The starting design is a nanobody set against a GGDEF domain-containing protein from Photobacterium damselae.

Target sequence: MKQILSLLRFEELAYIDPLTKAKNRNAVSDWVRQVVEHSKDMAQPFSVIYIDIDFFKKINDKYGHGRGDEVLAQFANLLRKNIDKTDMLVRWGGEEFVVFCPSTSLGVVAEKAELLREAIAQYQWGNEFSVTCSLGVAQLENEEFNRLMERADEALYKAKERGRNRVEIAWD

Starting nanobody: QVQLVESGGGLVQVGGSLRLSCVVSGSIGSFYIMGWYRQAPGKRREMVADIRSRGRADYAGSVKGRFTISRDNAKKTSYLQMNNVKPEDTGVYYCRLYQRGGYWGQGTQVTVSS

Residues are numbered sequentially along each chain, not by an antibody scheme. All structures and outcomes here are computed, and none comes from an experiment.

The nanobody sits over the target's helix around L106 to E111 and the neighboring strands and loops. CDR1 lies against target W171, CDR2 meets target S105, Q139 and E141, and CDR3 reaches target A110, E111 and I169. Framework residues Y37 and M47 also touch the helix. Each mutant is built on the best design so far, the working design, and compared with it.

## Mutant 1: R52→S and D58→E

In CDR2, R52 rests on target L106 and forms a salt bridge with E141, while D58 touches target S105 and hydrogen bonds to Q139. With both changed, predicted binding is sharply reduced. The model cannot place the mutant reliably. Losing the salt bridge may matter, but the two effects cannot be separated.

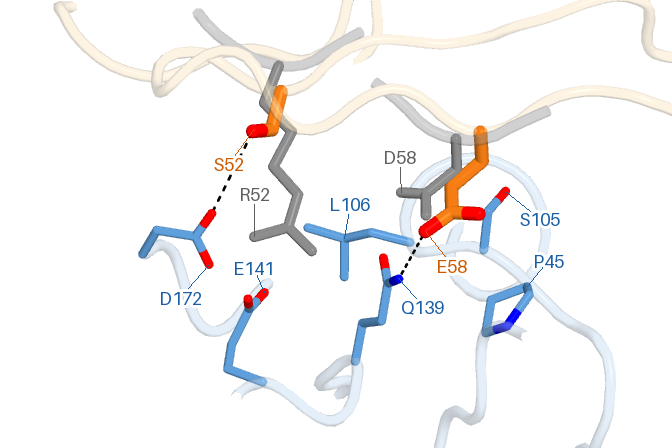
R52→S and D58→E near target S105, L106, Q139 and E141, with old side chains gray, new ones orange and target residues blue. Dashes in these pictures mark polar contacts in a single prediction; the text follows the consensus of the predictions, so the two can differ.

## Mutant 2: F31→T

F31 in CDR1 leans on target W171. Threonine here improves predicted binding, and the mutant becomes the working design. T31 still touches W171, and binder R52 and R54 gain contact with target D172. Perhaps the smaller side chain lets CDR2 settle closer.

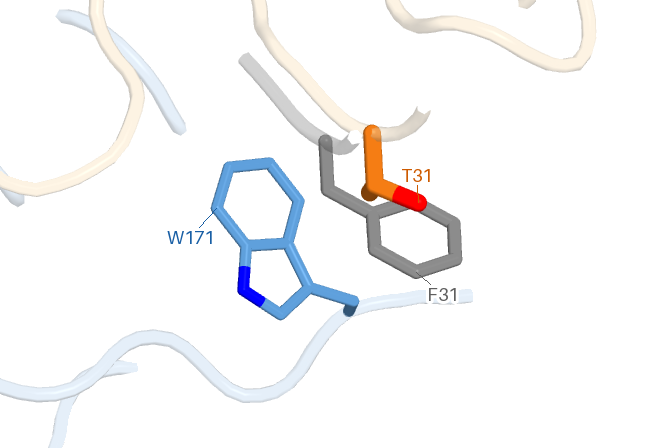
F31→T beside target W171.

## Mutant 3: R100→F

R100 in CDR3 starts out close to another positive charge, target R166. The phenylalanine mutant is inferior by the score. F100 only grazes target R162, R166 and E168. These charged neighbors may offer an aromatic ring little, though the contacts do not really explain the drop.

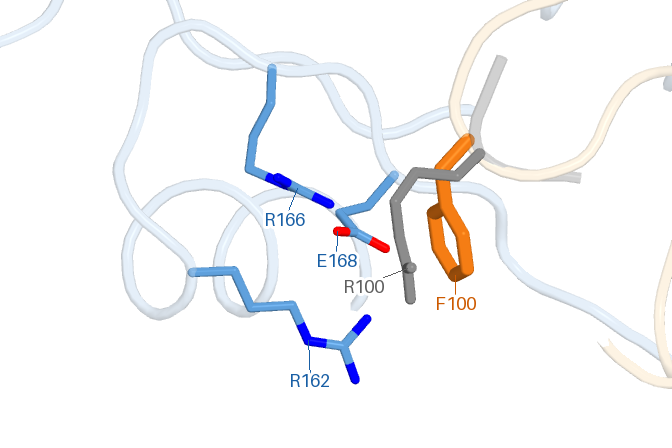
R100→F near target R162, R166 and E168.

## Mutant 4: I33→A and D58→N

I33 in CDR1 fits against target L106, G107 and W171, and D58 contacts target S105 and Q139. Predicted binding falls steeply, and no dependable pose emerges. The pair gives up both hydrophobic bulk and a negative charge, and either could be responsible.

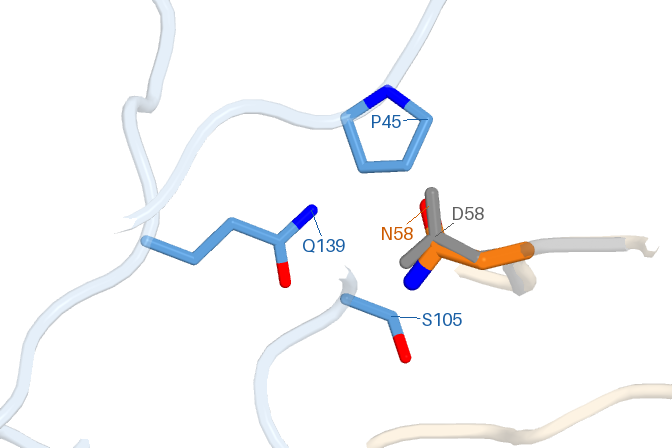
D58→N near target P45, S105 and Q139, with the mutant laid onto the earlier design's pose.

## Mutant 5: D50→T

D50 in CDR2 hydrogen bonds to target S105. This single change leaves the design far inferior by the score, without a trustworthy pose. Threonine can hydrogen bond too, so aspartate's charge or geometry is probably what suits this spot at the start of the target helix.

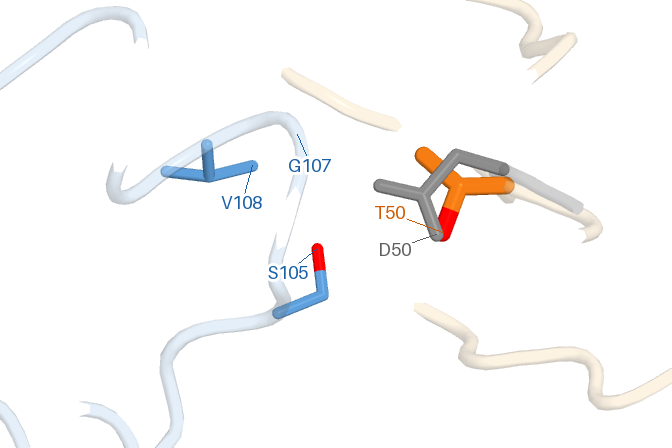
D50→T near target S105, G107 and V108.

## Mutant 6: D58→T

Now D58, which touches target S105 and hydrogen bonds to Q139, is changed alone. Predicted binding is reduced. T58 lies against target P45 and S105 but makes no bond to Q139, which suggests that extra packing is a poor substitute for the carboxylate.

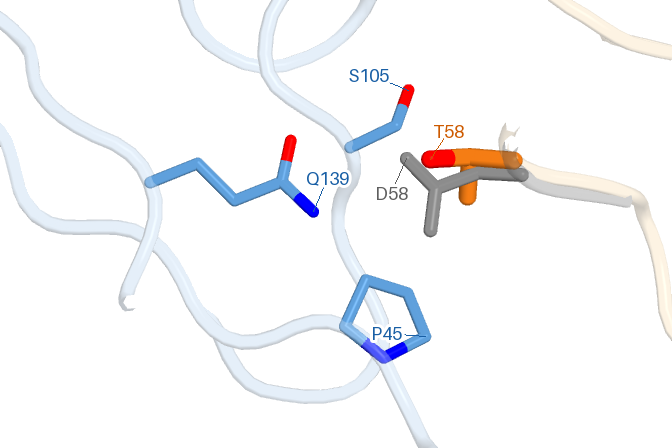
D58→T among target P45, S105 and Q139.

## Mutant 7: R54→K

R54 in CDR2 rests against target D172. The lysine version is superior by the score and is carried forward. K54 keeps that contact and adds a hydrogen bond to the D172 backbone. The positive charge is preserved, and the slimmer tip may simply fit better.

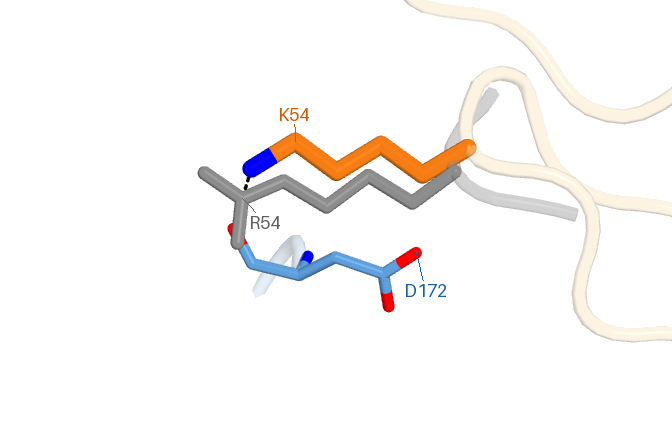
R54→K beside target D172.

## Mutant 8: R56→I

In the working design, R56 of CDR2 hydrogen bonds to the backbone of target L140 and pairs with E141. Isoleucine brings a large reduction in predicted binding. I56 only brushes target D172, and binder R52 loses a hydrogen bond to target Q139. A short nonpolar side chain cannot replace either of arginine's bonds, and the loss seems to unsettle its neighbor.

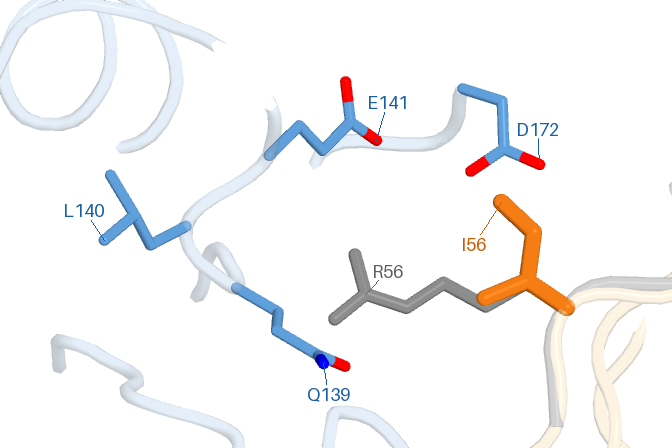
R56→I near target Q139, L140, E141 and D172.

## Mutant 9: R52→D

By now R52 touches target L106 and D172, hydrogen bonds to Q139, and forms salt bridges with both E141 and D172. Reversing its charge greatly reduces predicted binding. The model finds no convincing placement, plausibly because an acid now faces two target acids.

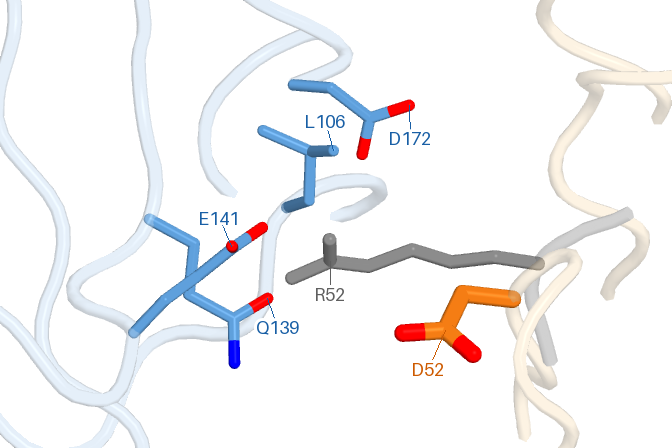
R52→D near target L106, Q139, E141 and D172.

## Mutant 10: R52→T

Threonine is small, polar and neutral, and it takes the place of the same arginine that spans target L106, Q139, E141 and D172. By the score, the mutant is much inferior. T52 touches and hydrogen bonds to D172, and binder R56 picks up contact with target Q139. That apparently cannot repay the lost reach and two salt bridges.

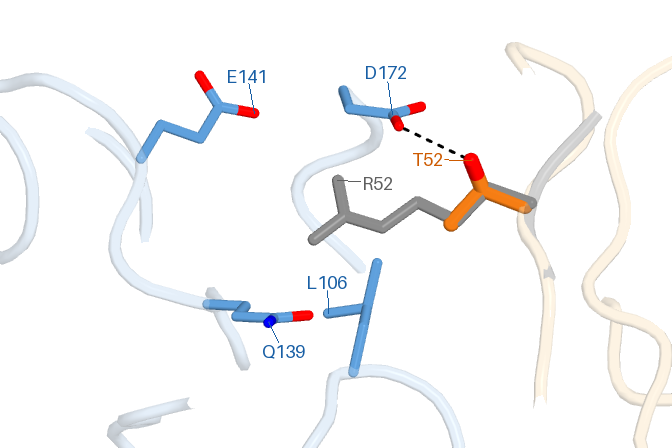
R52→T near target L106, Q139, E141 and D172.

## Mutant 11: R52→L

Leucine offers a purely hydrophobic side chain where R52 combines packing on target L106 with bonds to Q139, E141 and D172. Predicted binding is heavily reduced. L52 keeps only the L106 contact, and binder R56 loses its own salt bridge to E141. Binder D50 gains a bond to the target G107 backbone and R56 gains contact with Q139, but the charge pairs seem to count for more.

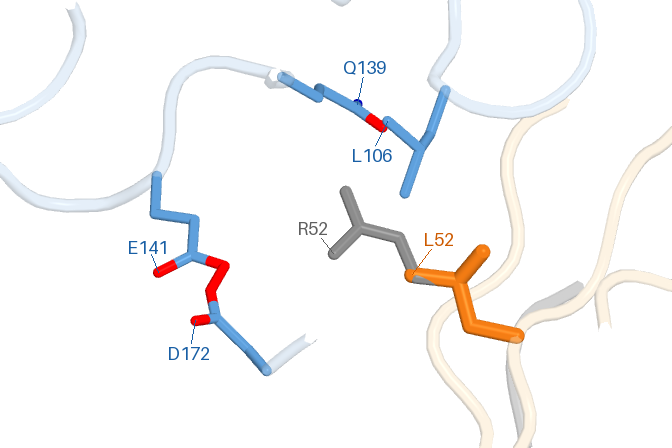
R52→L near target L106, Q139, E141 and D172.

## Mutant 12: Y32→K and D58→E

Y32 in CDR1 hardly reaches target W171, whereas D58 has its contacts with target S105 and Q139. The double mutant is far inferior by the score and has no reliable pose. Glutamate may be too long for position 58, but it is never tested alone, and the lysine could also be at fault.

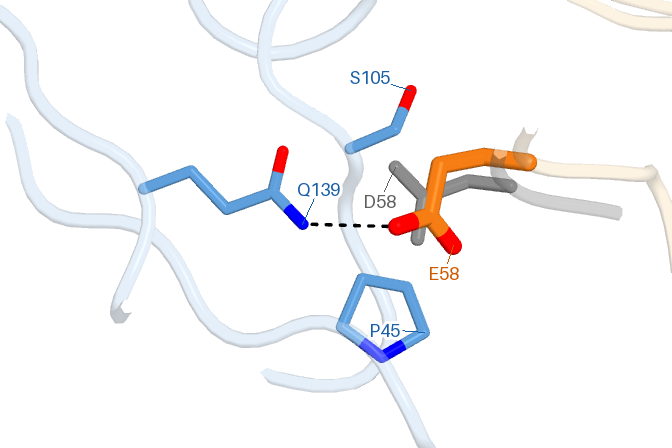
D58→E near target P45, S105 and Q139.

## Mutant 13: D58→N

Asparagine has nearly the shape of D58, which sits on target S105 and bonds to Q139, but has no charge. Predicted binding is strongly reduced. N58 keeps both contacts, although binder R52 loses its packing against target D172. Together with the threonine result, this hints that the negative charge matters, perhaps by organizing nearby binder arginines. The contacts alone do not account for so large a drop.

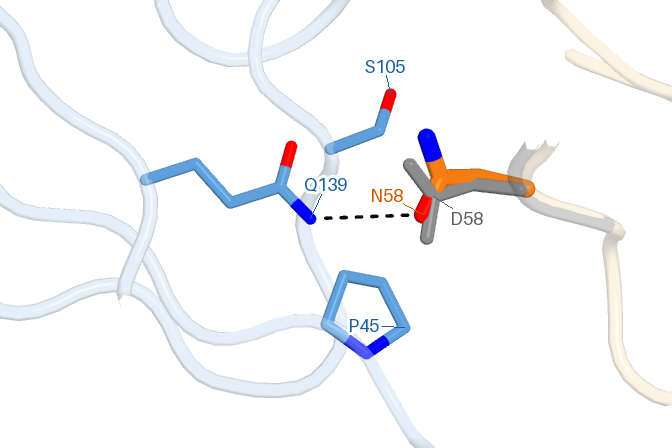
D58→N among target P45, S105 and Q139.

## Mutant 14: Y98→Q

Y98 in CDR3 covers target A110 and I169 and hydrogen bonds to the A110 backbone. With glutamine, predicted binding is reduced. Q98 retains only packing against A110, so a polar amide looks ill suited to this nonpolar patch.

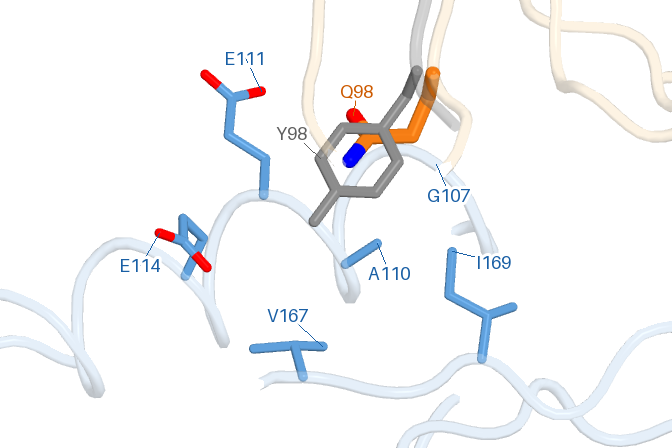
Y98→Q near target A110, E111 and I169.

## Mutant 15: Y98→L and G102→A

Y98 again starts on target A110 and I169, while G102, also in CDR3, has no lasting target contact. This mutant is superior by the score, and both changes enter the working design. L98 nestles against target I169 and W171, binder R96 gains a hydrogen bond to the target G107 backbone, and A102 still makes no stable contact. Hydrophobic fit at 98 is a plausible reason, but alanine could help by stiffening the loop, and neither change is tested separately.

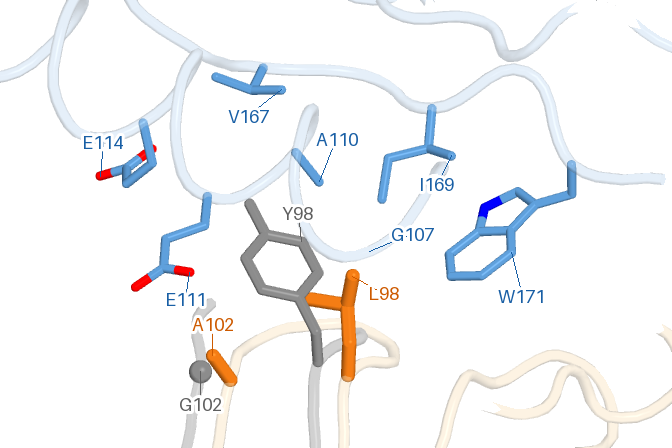
Y98→L and G102→A, with target A110, I169 and W171 among the residues shown.

## Mutant 16: R52→L

Leucine is tried at 52 alongside the new CDR3, where arginine still engages target L106, Q139, E141 and D172. A large reduction in predicted binding follows. L52 touches only L106, and binder R56 again loses its salt bridge to E141. Binder Y37 gains a hydrogen bond and R96 a salt bridge to target E111, but these evidently cannot replace the CDR2 network.

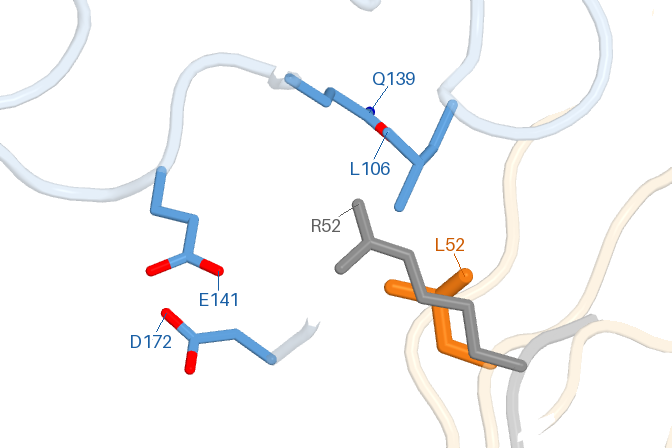
R52→L near target L106, Q139, E141 and D172.

## The resulting design

The best design overall is mutant 15, carrying F31→T, R54→K, Y98→L and G102→A. Its predicted binding is greatly improved over the start, and its interface is modelled with confidence.

Final nanobody: QVQLVESGGGLVQVGGSLRLSCVVSGSIGSTYIMGWYRQAPGKRREMVADIRSKGRADYAGSVKGRFTISRDNAKKTSYLQMNNVKPEDTGVYYCRLLQRGAYWGQGTQVTVSS

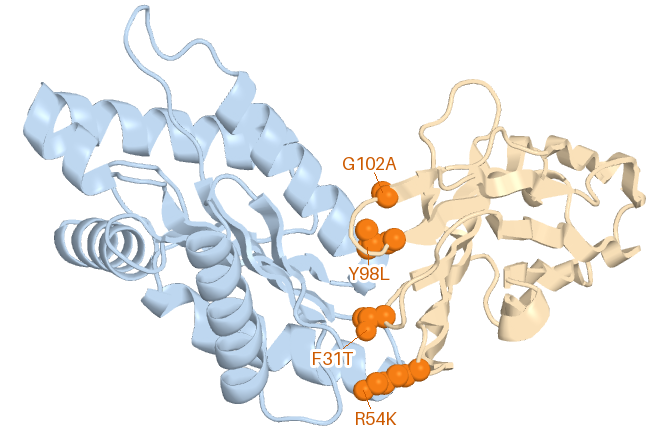
The final complex, with the target pale blue, the binder pale orange and side chains that differ from the start as orange spheres.

## What this target wants

Above all, the predictions favor a precise charged network in CDR2. Binder R52 and R56 supply long, positive side chains for target E141, with R52 also reaching Q139 and D172. Aspartate is favored at 50, facing target S105, and at 58, facing S105 and Q139. At 54, lysine is preferred to arginine beside target D172.

Around target L106, I169 and W171, the favored design packs moderately sized side chains: T31, I33 and L98, the last tested only together with A102. Framework Y37 and M47 cover target V108, R44 pairs with target D84, and K64 bonds to the target A43 backbone, though none of these four is varied.

The predictions argue against shorter, uncharged or acidic replacements at 52, isoleucine at 56, neutralizing 50 or 58, and glutamine at 98. They also favor R100 over phenylalanine, so a nearby like charge is not by itself a reason to replace a residue.